# An antibody Fv against a bacterial Ohr peroxiredoxin

The target, a bacterial peroxiredoxin of the Ohr subfamily: MSDSLYTASVSVTHGRGGTARSDDGKLDVTLAPPAALGGDGAGTNPEQLFAAGFAACYLSALGAVARRARTKLPELSATSHVDLRRADDGGFELAVDIVVTVPADSVGQVRPLLAEAEKTCPYSRATRGNINVSIDVRGS

The starting Fv: VH: EVQLVESGGGLVKPGGSLKLSCTASGFTLSSYAMSWVRQTPEKRLEWVAFIYRILSSTYYPDTVKGRFTISRDNAENTLYLQMSSLKSEDTAIYYCARDFKRSLKYWGLGTTLTVSS VL: DIQMTQSPSSLSASLGGRVTITCKASQDIDRYLAWYQHKPGKGPRLLIHYTSRLQPGIPSRFSGSGSGRDYSFSISNLEPEDVATYYCLQAYEDFSFGAGTKLELK

Predicted complex (target, then binder):
């Protein structure tokens, strides 16, 4: 049965050159295009916001998968690389690479969990089959 | 627009080595995950190497692991496949291909490797 | 290690007819399945990715469907240019191809 669990509300002014504020004040940031896109880089951008959300969502999914497999996860972190690129049709699209970093001796323990975590992560589910998404694990 | 051109194939004796090249045009090669895929004389397609765009991590099937190395040169916009300890089973047409949404959309025409005494 | 079982290995059909090729994966591949056309002297041509998403420029007489482990590919209104070998590809973990289906017209 489908049901709503939570709704986040964020107001944005002036697009990439303005502000983004949530109703509860927890997100309150300045937006500016990065230098690579001709801006002054004085704020964040949609790509950074997407990268943060995706990495956080993926790590949460990885934790849930590990608990179901009764696997204790090592100390870990993730970096999400969100690429803004030109699509074949001339429009813009995103591509995402997520790298999970764990202690070197834990790579073999974590790698088998990556695919199931991708299957359950809401960001992955929202993007599957539509953009390039890859997920890898490395040792520190 | 997007083009991939493989080169470097030829005849090699068993135990020999050969390096294949794949020159990309119409895109920046280092911005995409890339693969090498071969077609055997029996017309089977086999993936043999993969390189991620971030950190350039590489992966290989067991059949070639330890013998094949995928790499790239960003300045030359070129992908490589270094092959060593070649076996007759490695005889194939070798293609490079660019990742596209969990598939391989852009392929070259291939370069032929023959491993024979 | 995901194995793809592609059927049939060859088939012959009449101009204007319809054919269906199937691929069965050894495990659930979450619809990460692509279909390729391959003709001698050329690189493989991507027809369909993610089970059913037709590439730009590919005629709508090509179609794909499936889920879980079971996938199919159909060509309707067969034309002479459709003579080729067809392959499925899973891209859930690594890449694994089906053994191919050689299509000939009667």

The site spanned the target's strands, a helix running past Arg111, Glu118 and Lys119, and the loop from Arg128 to Asn132. VH lay across the strands, with CDR-H2 near His81, Asp97 and Asp136 and CDR-H3 reaching toward the loop. VL met the helix and the Arg128–Gly129 end of that loop.

Every structure and binding outcome here was computed, and none was measured. Residues are numbered sequentially along each chain, not by an antibody scheme. Those labelled VH or VL belong to the binder, and the others to the target.

## CDR-H2 at His81 and Asp97

Round 1 made VH I54N, which was predicted to bind much more weakly than the starting design. VH Ile54 had rested against His81 and Asp97 on the target's strands. The asparagine variant could not be placed reliably, so its contacts were unknown. A branched hydrocarbon can cover such a surface without needing hydrogen-bond partners, whereas an amide pays to shed its water, and that may have been the cost.

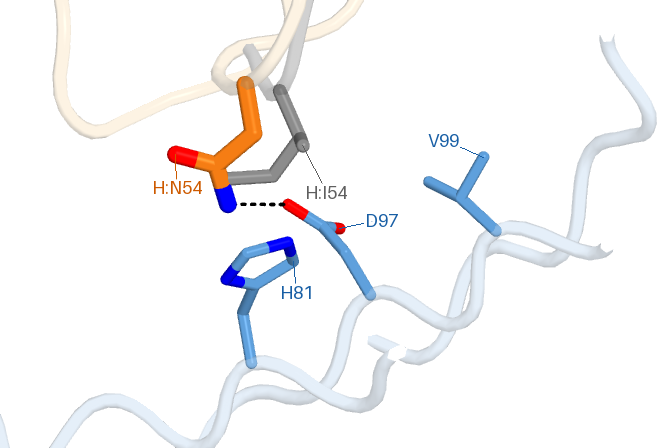
VH I54N beside target His81, Asp97 and Val99, with the old side chain in gray, the new one in orange and target residues in blue. These views use one predicted model apiece and draw its polar contacts as dashes; a bond that most other predictions lack is treated as absent in the text.

In round 2, VH I54H was also expected to reduce affinity, though less severely. Histidine might in principle stack with His81 or hydrogen-bond to Asp97, but no dependable arrangement of the complex emerged. I would infer that the spot suited the compact, nonpolar shape of isoleucine better than a flat, polar ring.

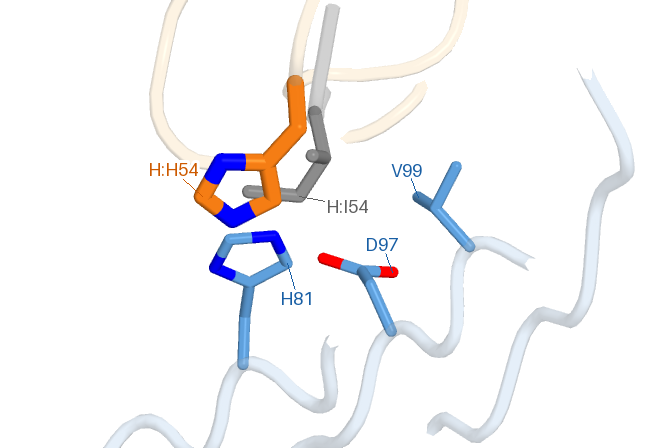
VH I54H with target His81, Asp97 and Val99.

## The Arg128–Gly129 loop and the surrounding contacts

Round 3 combined VH Y32K, VH L55M and VL Y50Q, and the set was computed to be unfavorable. VH Tyr32 had lain against Arg85, VH Leu55 against Val99 and Arg138, and VL Tyr50 against Arg128 and Gly129. All three became more flexible side chains, which may have loosened the packing. With the binding mode uncertain, no single substitution could be blamed.

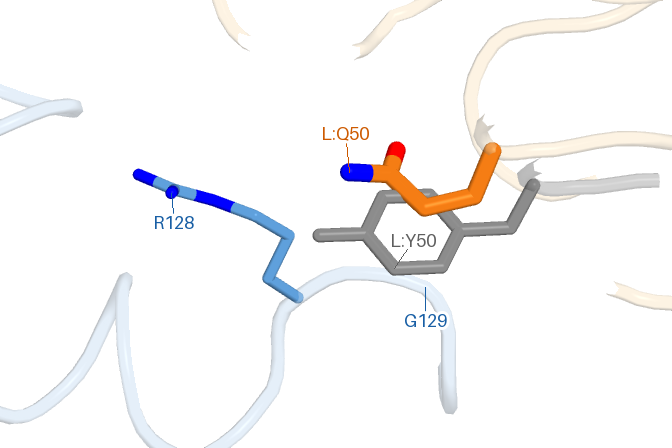
VL Y50Q near target Arg128 and Gly129.

VL Y50V alone, in round 4, was predicted to improve binding and became the best design so far. Valine touched Arg128 and Gly129 just as tyrosine had. Around it, VL His49 and VH Lys101 closed onto Gly129 and VH Tyr52 reached Ile135, while VL Arg53 stopped packing on Gly129 and VH Asp99 lost a hydrogen bond to Asn132. Glycine leaves the target's backbone exposed, and a small nonpolar residue plausibly let the binder settle against it more comfortably.

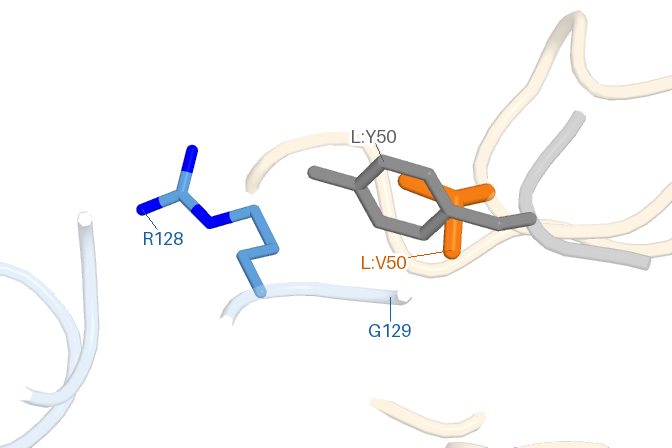
VL Y50V against target Arg128 and Gly129.

Round 5 introduced VH S57F, VL D30P and VL Y92H, which together were expected to reduce affinity sharply. VH Ser57 had hydrogen-bonded to Asp136. VL Asp30 had paired with Arg128 and leaned on Lys119, and VL Tyr92 had covered Ala115 while hydrogen-bonding to Glu116. The variant's position on the target was unresolved. Phenylalanine cannot replace a hydroxyl, proline constrains a loop and histidine has less reach than tyrosine, so any of them could have contributed.

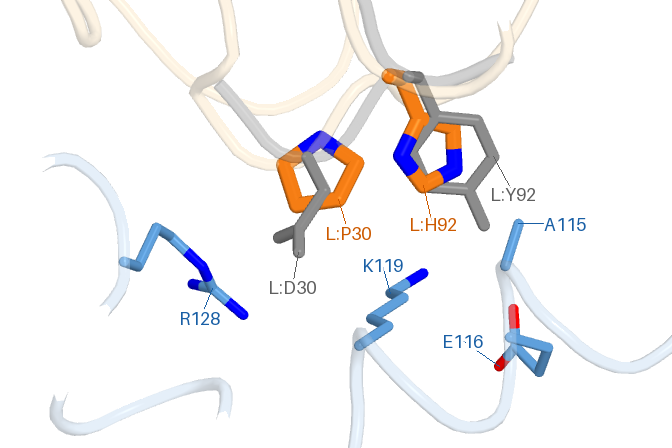
VL Y92H and VL D30P with target Ala115, Glu116, Lys119 and Arg128.

With VH I54L, VH Y59T and VL D28P, round 6 was predicted to bind far more weakly. These replaced the isoleucine on His81 and Asp97, a tyrosine hydrogen-bonded to Arg111 and Asp136, and an aspartate paired with Lys119. Again there was no trustworthy model of the complex. Leucine keeps the greasiness of isoleucine but moves its branch point, and the accompanying changes hid whether that mattered.

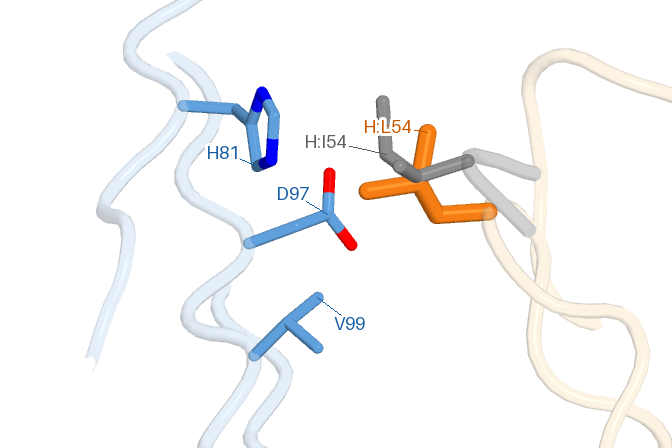
VH I54L beside target His81, Asp97 and Val99.

Round 7 brought VH A33N, VH F100Y and VL R31G, a combination computed to be favorable and carried forward. VH Ala33 had made no lasting contact, whereas asparagine hydrogen-bonded to Ser134. VH Tyr100 only grazed Asp88 and Asn132, like the phenylalanine before it. VL Gly31 brushed Arg128, where the arginine had made no stable contact. VL Asp30 traded its salt bridge to Arg128 for a backbone hydrogen bond, and VH Leu55 left Val99. The new bond to Ser134 and the removal of a positive charge near Arg128 were both reasonable explanations, but neither was tested alone.

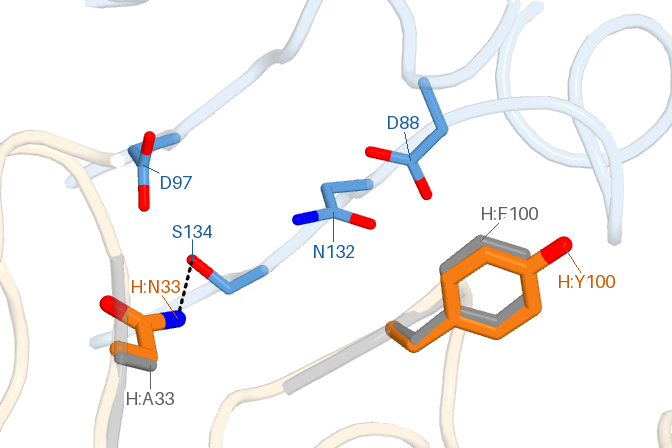
VH F100Y and VH A33N with target Asp88, Asp97, Asn132 and Ser134.

VH T28S, VH S31E and VL D30N followed in round 8 and were expected to enhance affinity, giving a new best design so far. VH position 28 stayed clear of the target. VH Glu31 kept the backbone hydrogen bond to Arg85, and VL Asn30 kept both its packing on Lys119 and its backbone bond to Arg128. The gains lay nearby: VL Tyr92 added contacts with Lys119 and the Glu116 backbone, and VL His49 packed on Gly129, although VH Arg53 drew away from Asp83. The substituted residues' own contacts did not explain the result.

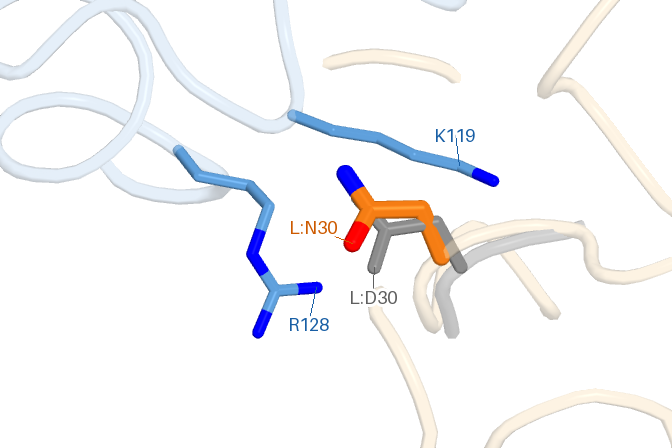
VL D30N near target Lys119 and Arg128.

## CDR-H3

Round 9 tested VH D99N, which was predicted to impair binding severely. Both aspartate and asparagine made only glancing contact with Asn132. Yet VH Arg102 lost its hydrogen bond to the Val133 backbone and VL Tyr92 lost its two recent gains, while VH Lys101 picked up a salt bridge to target Glu93. Since the substitution mainly removed a charge, the aspartate may have been organizing this otherwise basic loop from within.

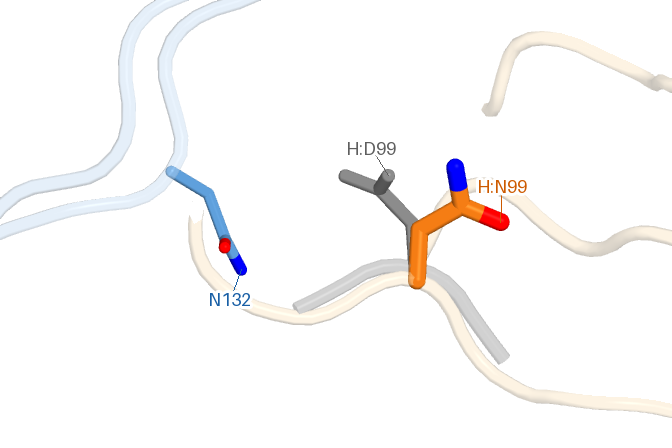
VH D99N next to target Asn132.

In round 10, VH R102L was computed to be strongly unfavorable. The arginine had formed a salt bridge with Glu118 and a hydrogen bond to the Val133 backbone, linking the binder to both helix and strand. Leucine could supply neither, and the variant had no convincing docked arrangement. A long, positively charged hydrogen-bond donor appeared to be what this spot needed.

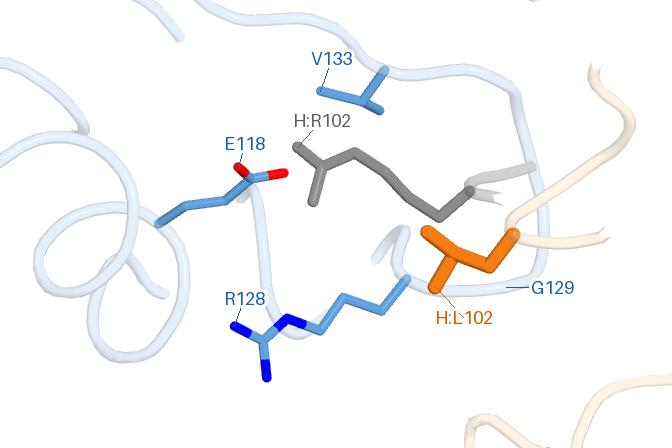
VH R102L with target Glu118, Arg128, Gly129 and Val133.

## The VL loops and their VH partners

Round 11 joined VH Y32F, VH L55N and VL N30F, and this design was predicted to bind more weakly. VH Phe32 still lay on Arg85, and VH Asn55 exchanged packing on Arg138 for a hydrogen bond to Asp136. VL Phe30 retained the contacts of the asparagine, but VL Asp28 lost its salt bridge to Lys119 and VL Tyr92 came off the same lysine. The larger ring may have crowded its neighbors, though the VH changes could also have been responsible.

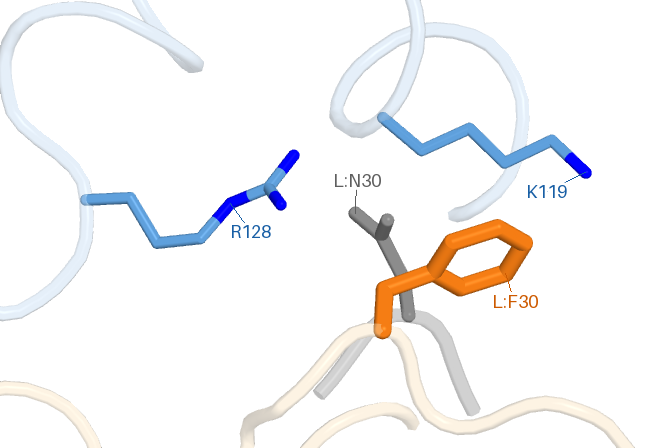
VL N30F near target Lys119 and Arg128.

Restoring tyrosine with VL V50Y in round 12 was expected to reduce affinity. Where valine by now touched only Gly129, tyrosine also packed on Arg128 and hydrogen-bonded to it, and VH Lys101 and VH Lys105 gained salt bridges to target Glu93 and Asp88. However, VH Lys101 left Gly129, and the backbone-mediated bonds of VL Asn30 and VL Arg53 to Arg128 disappeared. As in round 4, a close fit along this loop seemed to matter more than extra side-chain interactions.

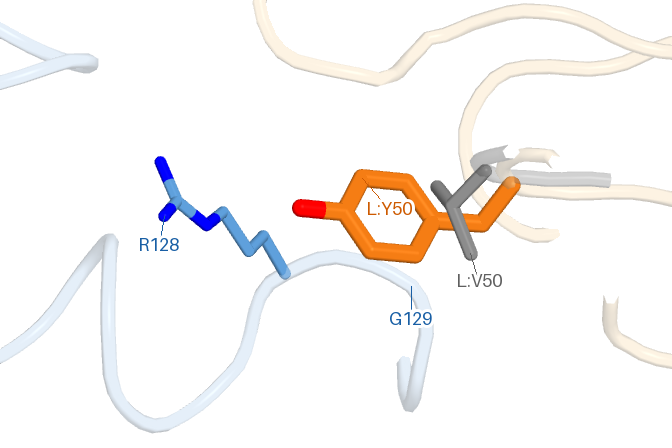
VL V50Y against target Arg128 and Gly129.

Round 13 made VH S56G, VL T51A and VL E93D, which were predicted to improve binding and became the best design so far. The first two positions had no persistent target contact before or after, and VL position 93 merely shifted from skimming Pro112 to skimming Ala115. Some packing on Ser134, Asp136 and Gly129 was actually lost. The contacts offered no explanation, although smaller side chains might have eased the loop conformations.

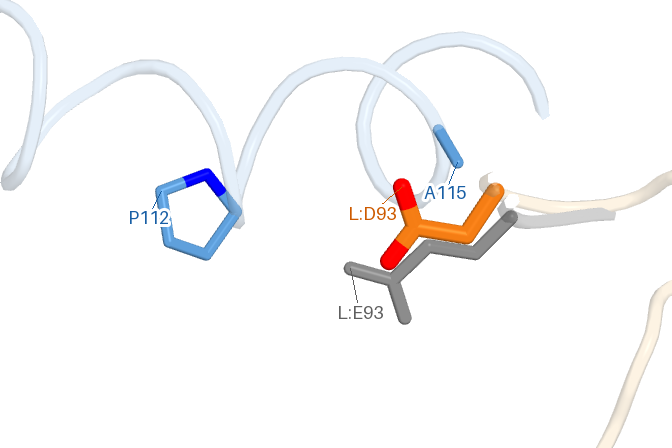
VL E93D near target Pro112 and Ala115.

VH S57A, VL G31D and VL Y32G, in round 14, were computed to be highly unfavorable. Alanine removed the hydrogen bond from VH Ser57 to Asp136, and glycine removed the VL Tyr32 ring that had lain against Arg128. VL Asp31 came only marginally into contact with that arginine. VL Val50 also left Gly129 and VL Tyr92 left Lys119, and a new salt bridge from VH Arg98 to Asp88 did not compensate. Losing the hydroxyl, the ring or both probably accounted for the decline.

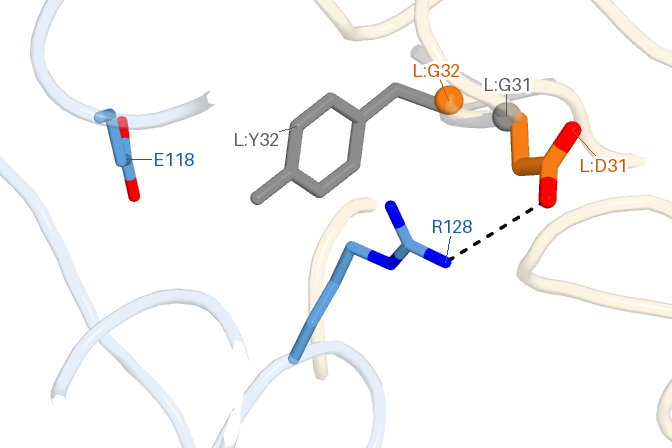
VL Y32G and VL G31D with target Glu118 and Arg128.

## The VH tyrosines

Round 15 tried VH Y52F, which left predicted binding essentially unchanged and was not kept. The hydrogen bond to the Ile135 backbone went with the hydroxyl, but the ring stayed on Ile135 and Asp136 and also touched Ser134. Covering the strand appeared to be this residue's main job.

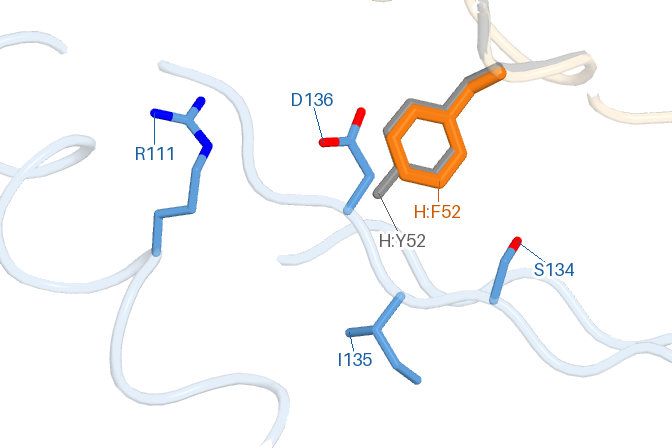
VH Y52F with target Arg111, Ser134, Ile135 and Asp136.

With VH Y59L in round 16, the Fv was predicted to bind more tightly, and this became the best design so far. Tyrosine had hydrogen-bonded to Arg111 and Asp136, whereas leucine kept only the packing on Arg111. Across the interface, VL His49 settled back onto Gly129. Exposed hydrogen bonds compete with water and may have been worth little here, while leucine suited the hydrocarbon stem of the arginine.

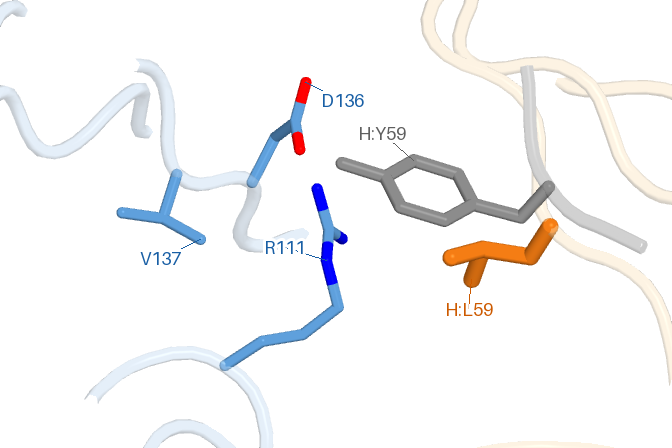
VH Y59L near target Arg111, Asp136 and Val137.

Round 17 made VH Y32R, which was computed to be about neutral and was not retained. Arginine packed on Arg85 as tyrosine had, despite bringing like charges together, and VH Lys101 shifted some packing from Gly129 to Asn132. Guanidinium groups can stack, which may explain why the repulsion was tolerated.

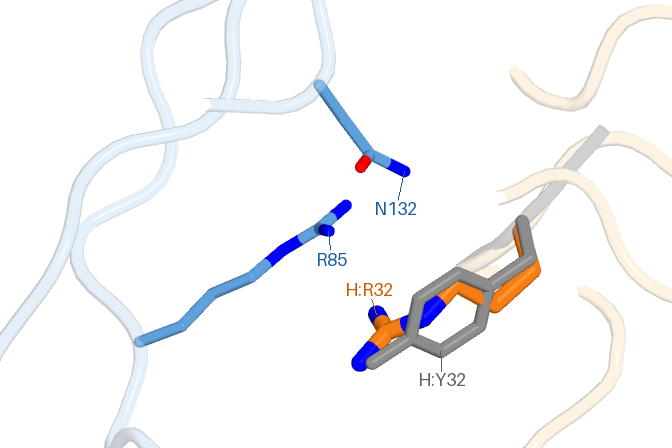
VH Y32R with target Arg85 and Asn132.

## The resulting interface

The best design overall came from round 16. It carried VH T28S, S31E, A33N, S56G, Y59L and F100Y, with VL D30N, R31G, Y50V, T51A and E93D. It was predicted to bind much more tightly than the start, with a confidently modelled interface.

Its sequence: VH: EVQLVESGGGLVKPGGSLKLSCTASGFSLSEYNMSWVRQTPEKRLEWVAFIYRILGSTLYPDTVKGRFTISRDNAENTLYLQMSSLKSEDTAIYYCARDYKRSLKYWGLGTTLTVSS VL: DIQMTQSPSSLSASLGGRVTITCKASQDINGYLAWYQHKPGKGPRLLIHVASRLQPGIPSRFSGSGSGRDYSFSISNLEPEDVATYYCLQAYDDFSFGAGTKLELK

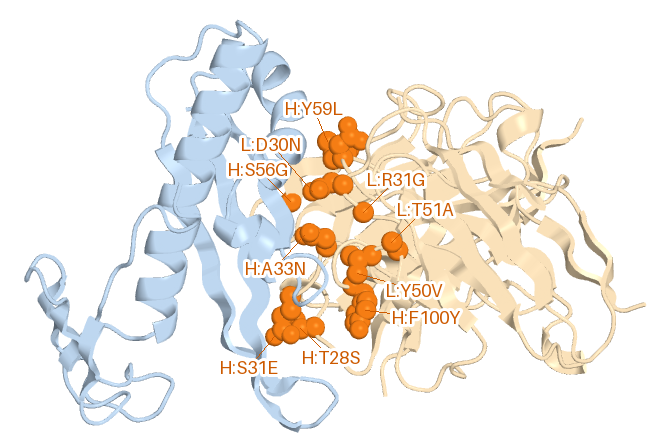
The whole final complex, with the target in pale blue, the binder in pale orange and side chains that differ from the start as orange spheres.

The predictions favored a binder anchored by isoleucine at VH 54 over His81 and Asp97, and by arginine at VH 102 opposite Glu118, supported by aspartate at VH 99. They preferred compact nonpolar residues at VL 50 against Gly129 and at VH 59 against Arg111. Either aromatic ring served at VH 52, and either tyrosine or arginine at VH 32.

On weaker evidence from combined substitutions, they favored VH Asn33 toward Ser134, VH Ser57 toward Asp136, VL Asp28 toward Lys119, VL Tyr32 on Arg128 and VL Tyr92 on the helix. They argued against polar residues at VH 54, neutralizing VH 99 or 102, and tyrosine at VL 50, and they gave no support to prolines in CDR-L1. Extra hydrogen bonds and salt bridges did not reliably help predicted binding, particularly when they came at the expense of a close fit to the Arg128–Gly129 loop.